# Editing a nanobody against DinB

The target is the damage-inducible protein DinB from Alphaproteobacteria.

Target sequence: MTDMTRMMTHYMAWANRVMMNSVAKLPEAEISKPRQALFGTIAHTFNHILVIEDIFRAHLEGRKHGYTARNTKASPPFAEVRERLGAMDLYYVDLAERLSVEELNETVHFEFVGGGAGAMTRQEILLHLVNHATYHRGFVSDMLFQIPFSADANDLTVFLRDAWPALKH

Starting nanobody, numbered sequentially along the chain: QVQLVQSGGGLVQAGGSLRLSCAASVRIFRLYSIGWYRQAPGKQRELVADIFYGGYTDYADSGKGRFTISRDNAKNTVYLQMNRLKPEDTAVYYCHAILVRRGLREAWGQGTQVTVSS

The two are predicted to dock like this:
């Protein structure tokens, strides 16, 4: 249980960084180009991942955040998003390395953006973030295909082959 | 506690090459990241090159195509090969590592001066 949550949290950090490193090879104009996509641009899609991670960090820390919507109107420049998401992912990896089984199973109470009570275990929050980031990286992959451009492979099985064995033990 | 011991550096003419070394006190393949930053006088410390777990590399634009980061797991050492050096590469170069096992630990090497004369 703890090892699986730890593994998946490391996967999130690794996959985000692998894809963002590939994206950084593109001209800035491509990264910020409006497209027929859920969040309009590659940069904004990564910023949405960051916003959700930042919201749940506030919930995990028992503090309020300043977000009034989960879908922001604008995105910072990609270089800023990349730096902040890298730091946020490191926070979650550190958290997953420190939490006990008992702490993972403890319920966090919070308010959803837009209202309504939430109650989720820390483990459920971490797995949500992993799942959410993977979901939105899929949209980035589709936008990259349209350029065309291929990011380095970042599927879970690639992580389990290339990175996880060194971290597992 | 991660300890990083740097070697290499020095004075070189423009167009020359240097290789920096950084030996770690822990197995480098277990690190979240290990790499190199540099700081010129009056400037902020900036990334030069980094190895992320899984062996993936990241390069800053300033050294891309001229600098190569590599690692030797048996010697527990990371290297920065710097070719076609320019005067603007003059800086103190720092090895940097992050370990996240049972909590985050960050370490910096002592710094190595690289001076490129025109």
């Amino acid at each position: 249980m703890t090892d699986m949550t730890r593994m998946m949290t490391h996967y999130m950090a690794w996959a985000n960084r692998v894809m963002m490193n590939s994206v950084a090879k593109l001209p800035e104009a491509e990264i910020s180009k409006p497209r027929q996509a859920l969040f309009g641009t590659i940069a904004h899609t990564f910023n949405h991942i960051l916003v959700i991670e930042d919201i749940f960090r506030a919930h995990l820390e028992g503090r309020k955040h300043g977000y009034t919507a989960r879908n922001t109107k604008a995105s910072p420049p990609f270089a800023e998003v990349r730096e902040r998401l890298g730091a946020m992912d490191l926070y979650y990896v550190d958290l997953a390395e420190r939490l006990s089984v008992e702490e993972l199973n403890e319920t966090v109470h919070f308010e959803f953006v837009g209202g309504g009570a939430g109650a989720m275990t820390r483990q459920e929050i971490l797995l949500h973030l992993v799942n959410h980031a993977t979901y939105h990286r899929g949209f980035v992959s589709d936008m990259l295909f349209q350029i065309p451009f291929s990011a380095d492979a970042n599927d879970l099985t690639v992580f389990l082959r290339d990175a996880w064995p060194a971290l597992k033990h | 506690q991660v300890q990083l011991v740097q070697s290499g550096g020095g004075l070189v003419q423009a167009g020359g090459s240097l290789r920096l070394s950084c030996a770690a006190s822990v197995r480098i393949f277990r690190l979240y990241s290990i790499g190199w930053y540099r700081q010129a006088p009056g400037k902020q410390r900036e990334l030069v090159a980094d190895i992320f777990y899984g062996g993936y590399t990241d390069y800053a634009d300033s050294g891309k195509g001229r600098f190569t980061i590599s690692r030797d797991n048996a010697k527990n050492t990371v290297y920065l090969q710097m070719n076609r050096l320019k005067p603007e590469d003059t800086a103190v170069y720092y090895c940097h590592a992050i370990l996240v096992r049972r909590g985050l630990r960050e370490a910096w090497g002592q710094g190595t001066q690289v001076t490129v004369s025109s």

All structures and binding effects described here are inferred by computation, and none has been measured.

## Trial 1: Position 104

Arginine in place of Leu104, in the nanobody's CDR3, leaves predicted binding about unchanged. Like leucine, it packs against the target's Leu90 and Asp94 and keeps a backbone hydrogen bond to Asp94, although neighboring Arg102 loses its backbone bond to the target's Glu97. Arginine's aliphatic stem may stand in for leucine here. The starting design remains the template, the best design so far, on which each edit is made.

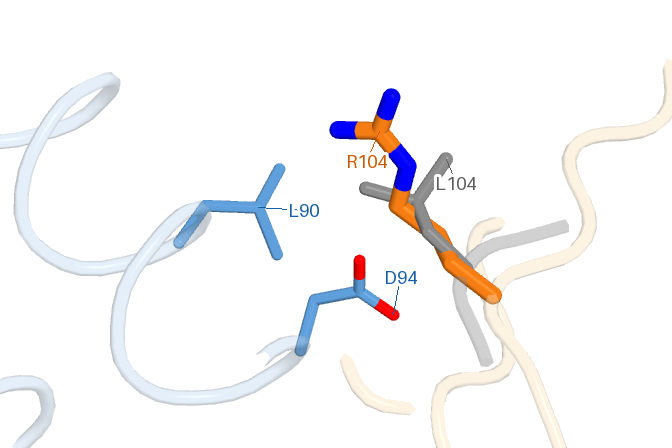
Arginine in place of Leu104 beside Leu90 and Asp94, with the old side chain gray, the new one orange and target residues blue. Dashes in these pictures mark polar contacts in a single prediction; the text goes by what most predictions agree on, which may be fewer bonds.

## Trial 2: Position 100

Leucine in place of Val100, in CDR3, is predicted to destabilize the complex severely. Valine rests against Val93 on a target helix, whereas the variant has no reliable pose. Leucine is longer and branches farther from the backbone, so it may fit this spot poorly.

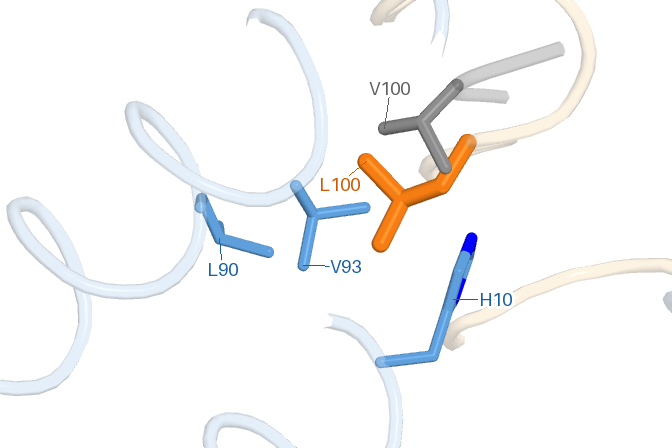
Leucine in place of Val100, near the target's His10, Leu90 and Val93.

## Trial 3: Position 53

With isoleucine in place of Tyr53, in CDR2, the design performs about as well as the template in silico. Tyrosine hydrogen-bonds to the backbone of the target's His10 and lies against Trp14, Ala163 and Leu167, with Phe159 also in reach. Isoleucine retains only Ala163 and Leu167. New packing elsewhere, of the binder's Tyr56 on Asp152 and Val100 on His10, may offset the losses. Tyrosine stays.

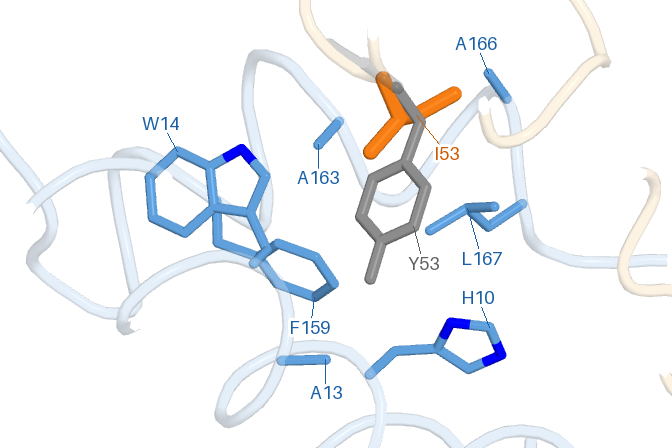
Isoleucine in place of Tyr53, among target residues including His10, Trp14, Ala163 and Leu167.

## Trial 4: Position 52

Tryptophan in place of Phe52, in CDR2, is predicted to strengthen binding. The larger ring keeps phenylalanine's contacts with the target's Trp14 and Arg17 and extends to Val18, probably burying more nonpolar helix surface. Nearby, the binder's Asp58 gains a hydrogen bond to Asn21 and gives up a salt bridge to Arg82. Trp52 enters the template.

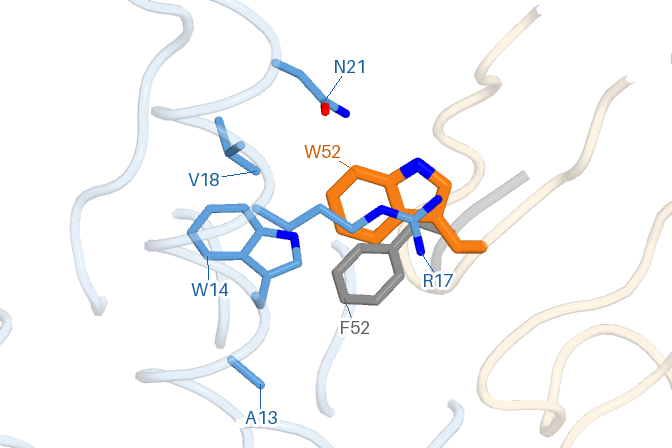
Tryptophan in place of Phe52, with the target's Trp14, Arg17 and Val18.

## Trial 5: Positions 100 and 101

Phenylalanine in place of Val100, together with tryptophan in place of Arg101, underperforms badly in silico. In the template, Val100 touches the target's Val93, while Arg101 forms a salt bridge with Glu97 and bonds to the backbone of His169, despite lying near the like-charged Arg6. No dependable pose emerges for the variant. Crowding or lost polar contacts could be responsible, and the two edits cannot be separated.

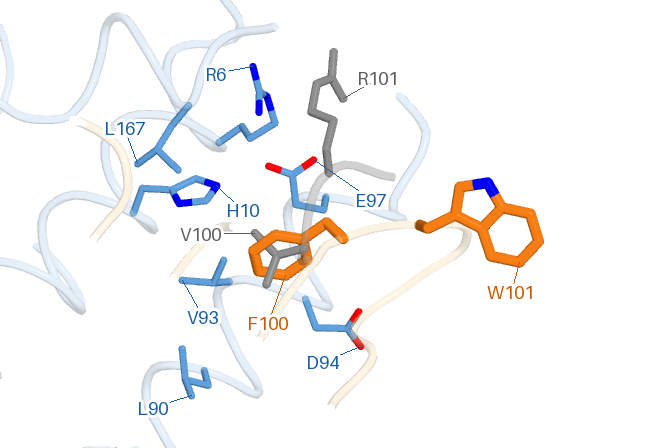
Phenylalanine and tryptophan in place of Val100 and Arg101, near the target's Arg6, Val93 and Glu97.

## Trial 6: Position 104

Glutamine in place of Leu104 is predicted to weaken binding sharply. Leucine lies on the target's Leu90 and Asp94, but the variant cannot be placed with confidence. A polar amide may be a poor partner for Leu90, although arginine's tolerance on the earlier template cautions against blaming polarity alone.

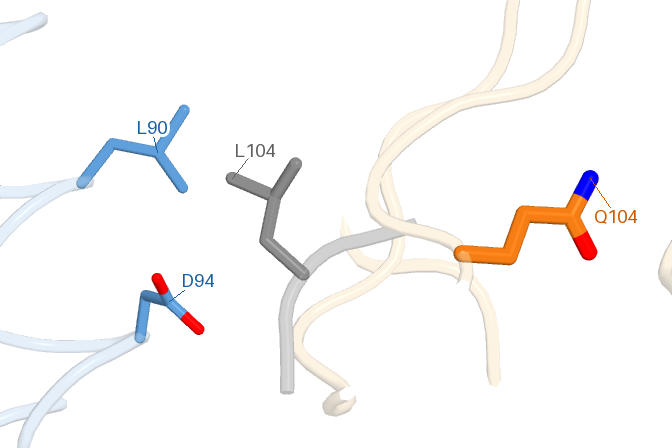
Glutamine in place of Leu104, laid onto the template's pose beside the target's Leu90 and Asp94.

## Trial 7: Positions 52 and 58

Leucine in place of Trp52 and lysine in place of Asp58, both in CDR2, are predicted to diminish binding greatly. The pose becomes uncertain. These edits remove the ring covering the target's Trp14, Arg17 and Val18, and put a positive charge where aspartate paired with Arg17 and bonded to Asn21. Either could be costly.

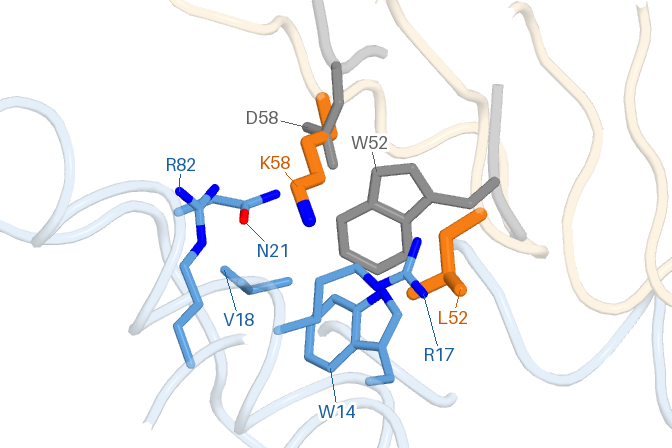
Leucine and lysine in place of Trp52 and Asp58, near the target's Trp14, Arg17, Val18 and Asn21.

## Trial 8: Position 34

Methionine in place of Ile34, in CDR1, underperforms the template by a wide margin in silico. Isoleucine has no consistent contact with the target, so the interface does not explain why the variant lacks a trustworthy pose. The residue may support the nanobody's own fold.

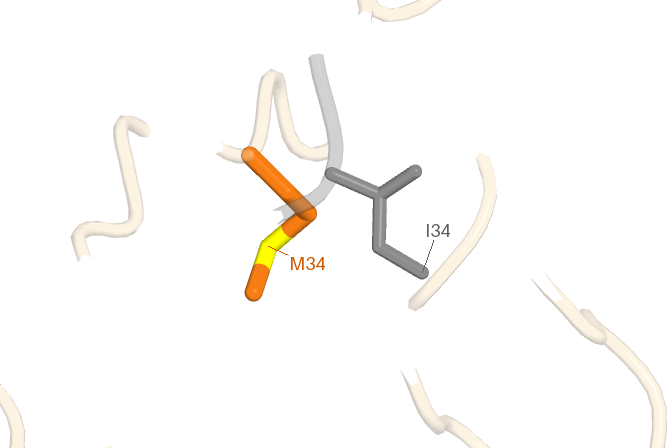
Methionine in place of Ile34, with no target residue close enough to draw.

## Trial 9: Positions 28 and 52

Combining leucine in place of Ile28, in CDR1, with phenylalanine in place of Trp52 is predicted to destabilize the complex severely. No convincing pose results. Phe52 reached the target's Trp14 and Arg17 in the starting design, so reversing trial 4 seems insufficient as an explanation. Ile28 has no lasting target contact but may help shape its loop.

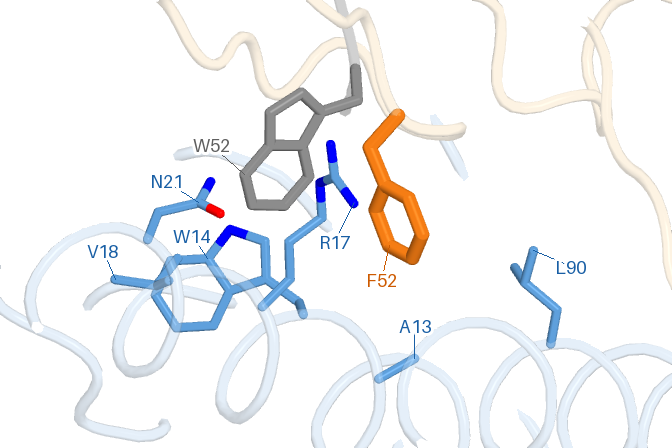
Phenylalanine in place of Trp52, near the target's Trp14, Arg17 and Val18.

## Trial 10: Position 104

Arginine in place of Leu104, now alongside Trp52, is predicted to weaken binding greatly. Leucine's packing on the target's Leu90 and Asp94 gives way to an unresolved pose. The contacts do not reveal why this differs from trial 1, but an edit tolerated on one template evidently needs retesting on another.

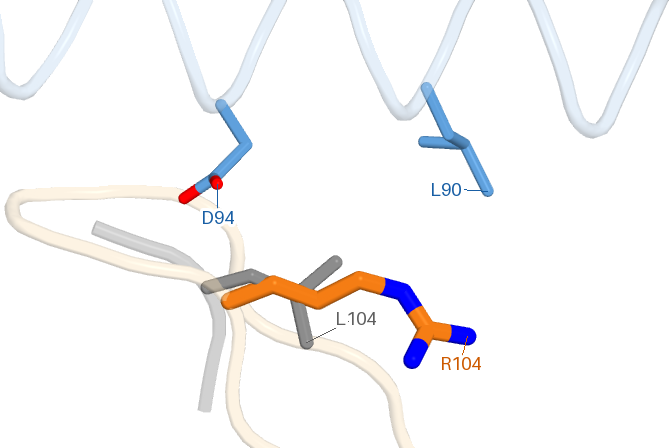
Arginine in place of Leu104, with the target's Leu90 and Asp94.

## Trial 11: Position 57

With lysine in place of Thr57, in CDR2, the design underperforms heavily in silico. Neither side chain engages the target steadily, so the contacts leave this unexplained. The template is unchanged.

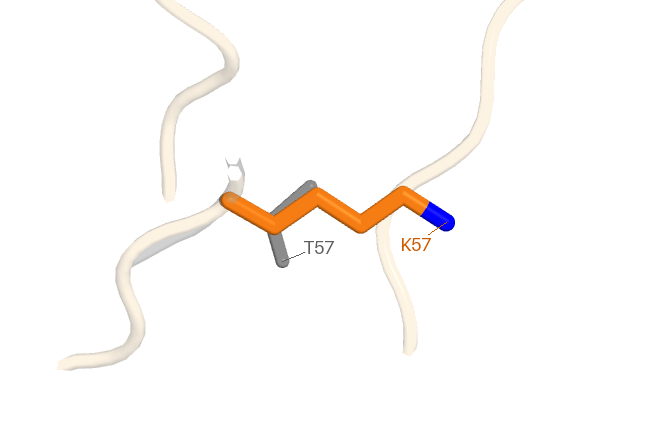
Lysine in place of Thr57, with no target residue near enough to show.

## Trial 12: Position 30

Valine in place of Arg30, in CDR1, is predicted to boost binding. Arginine only grazes the target's Ala166, Leu167 and His169. Valine still brushes Ala166 and Leu167, while the binder's Tyr53 gains packing on Ala163. A compact nonpolar group may suit this hydrophobic helix end better than a long, charged one. Val30 is carried forward.

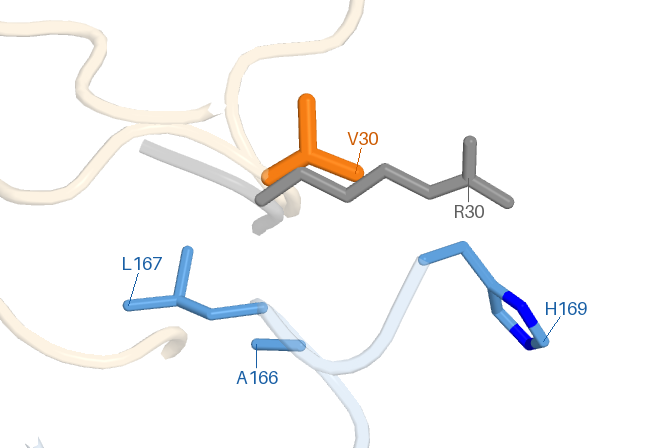
Valine in place of Arg30, beside the target's Ala166, Leu167 and His169.

## Trial 13: Positions 29 and 55

Serine in place of Phe29, in CDR1, plus arginine in place of Gly55, in CDR2, is predicted to stabilize the complex. Phenylalanine packed on the target's Ala166, which serine merely skims. Glycine had no stable contact, but arginine lies against the target's Asp162, forming a salt bridge and a hydrogen bond to its backbone. The binder's Tyr56 also gains a hydrogen bond to Trp14. The charge pair is a plausible contributor, though neither edit is tested alone. Both join the template.

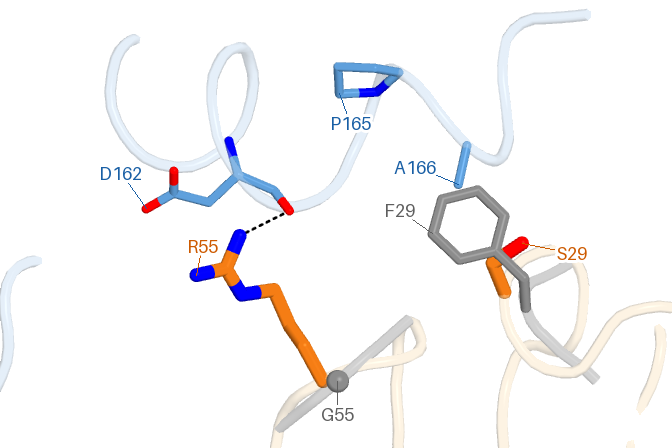
Serine and arginine in place of Phe29 and Gly55, near the target's Asp162, Pro165 and Ala166.

## Trial 14: Position 103

Aspartate in place of Gly103, in CDR3, is predicted to diminish binding. Glycine sits lightly against the target's Asp94, Glu97 and Arg98. Aspartate packs on Arg98 without forming a salt bridge. Its charge may be unwelcome near the two acidic residues, or the loop may need glycine's flexibility.

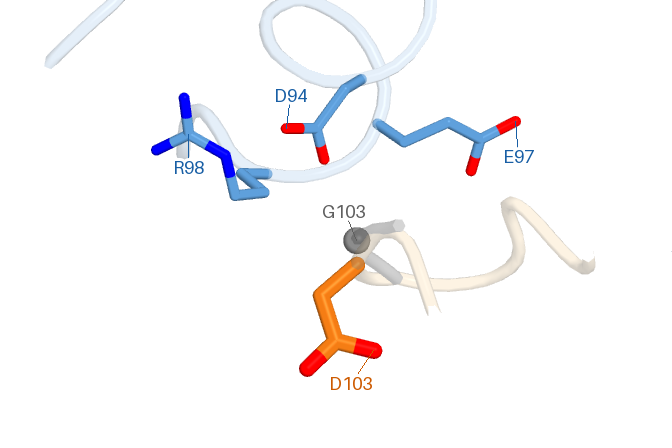
Aspartate in place of Gly103, by the target's Asp94, Glu97 and Arg98.

## Trial 15: Position 32

Histidine in place of Tyr32, in CDR1, underperforms in silico. Tyrosine covers the target's Leu90 and Val93, whereas the smaller, more polar histidine meets Leu167 instead. In CDR2, Trp52 loses Val18, Tyr53 its bond to the His10 backbone, and Tyr56 its bond to Trp14. Tyr32 may therefore help seat the wider interface.

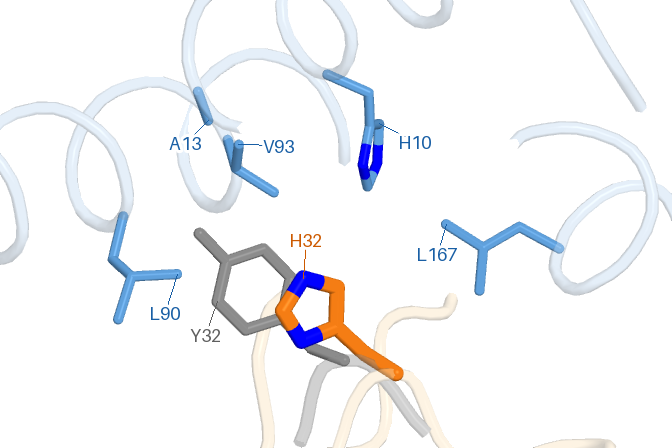
Histidine in place of Tyr32, among the target's His10, Leu90, Val93 and Leu167.

## Trial 16: Positions 55 and 104

Predicted binding weakens with asparagine in place of Arg55 and valine in place of Leu104. The short, neutral asparagine loses arginine's hold on the target's Asp162. Valine preserves leucine's contacts with Leu90 and Asp94, but the binder's Ile98 slips off Leu90 and Tyr32 off Val93. The lost salt bridge is a likely factor, though valine may share the cost.

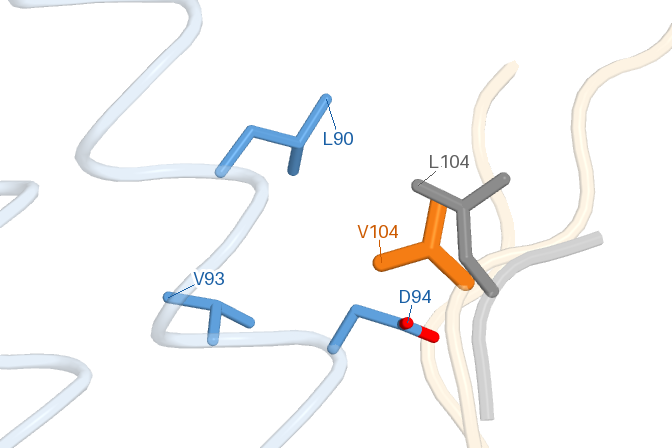
Valine in place of Leu104, near the target's Leu90, Val93 and Asp94.

## Trial 17: Positions 100 and 101

Isoleucine in place of Val100, paired with lysine in place of Arg101, is predicted to destabilize the complex. Isoleucine keeps valine's contact with the target's Glu97 but trades Val93 for His10. Lysine loses arginine's now faint contact with Glu97 and His169. The binder's Tyr32 also leaves Val93, and Trp52 leaves Val18. Extra bulk at position 100 may shift the binder, but the pairing prevents a firm attribution.

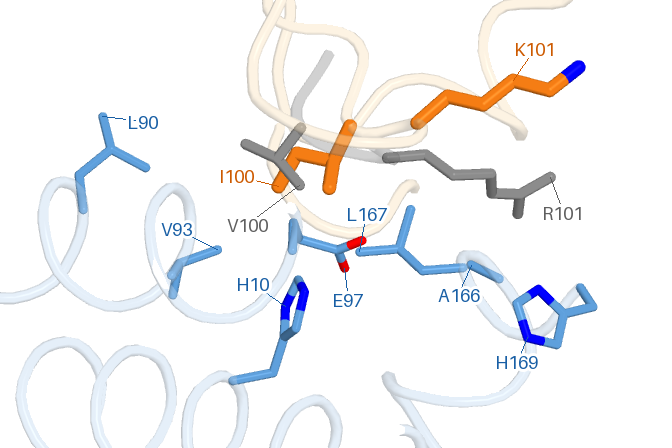
Isoleucine and lysine in place of Val100 and Arg101, near the target's His10, Val93, Glu97 and His169.

## The resulting design

The best design is the template from trial 13, carrying Ser29, Val30, Trp52 and Arg55. It far outperforms the starting nanobody in silico, and its interface is predicted with confidence.

Final sequence: QVQLVQSGGGLVQAGGSLRLSCAASVRISVLYSIGWYRQAPGKQRELVADIWYGRYTDYADSGKGRFTISRDNAKNTVYLQMNRLKPEDTAVYYCHAILVRRGLREAWGQGTQVTVSS

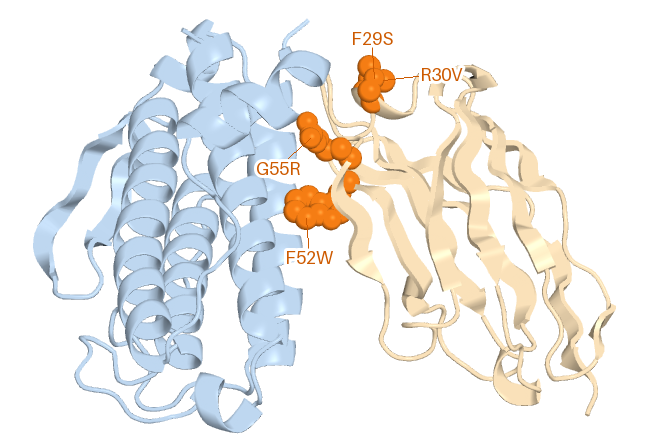
The whole final complex, with the target pale blue, the binder pale orange and side chains that differ from the start as orange spheres.

## What DinB wants from a binder

The predictions favor an aromatic CDR2 flanked by complementary charges. Tryptophan at binder position 52 covers the target's Trp14, Arg17 and Val18, supported by Tyr56 on Trp14. Tyr53 spans His10 to Leu167, although isoleucine did about as well on the starting design. The binder's Asp50 and Asp58 pair with the target's Arg17, and Arg55 with Asp162.

On the target's Leu90 and Val93, the predictions favor nonpolar packing from Tyr32, Ile98, Val100 and Leu104, with CDR3 backbone bonds to Asp94 and Glu97. They also favor compact valine at position 30 and glycine at 103.

They disfavor histidine at 32, aspartate at 103, and glutamine or, alongside Trp52, arginine at 104. Every variant that enlarged Val100 fared worse, though only leucine was tried alone. Ile34 and Thr57 are also best left intact, since editing even these residues without steady target contacts greatly reduces predicted binding.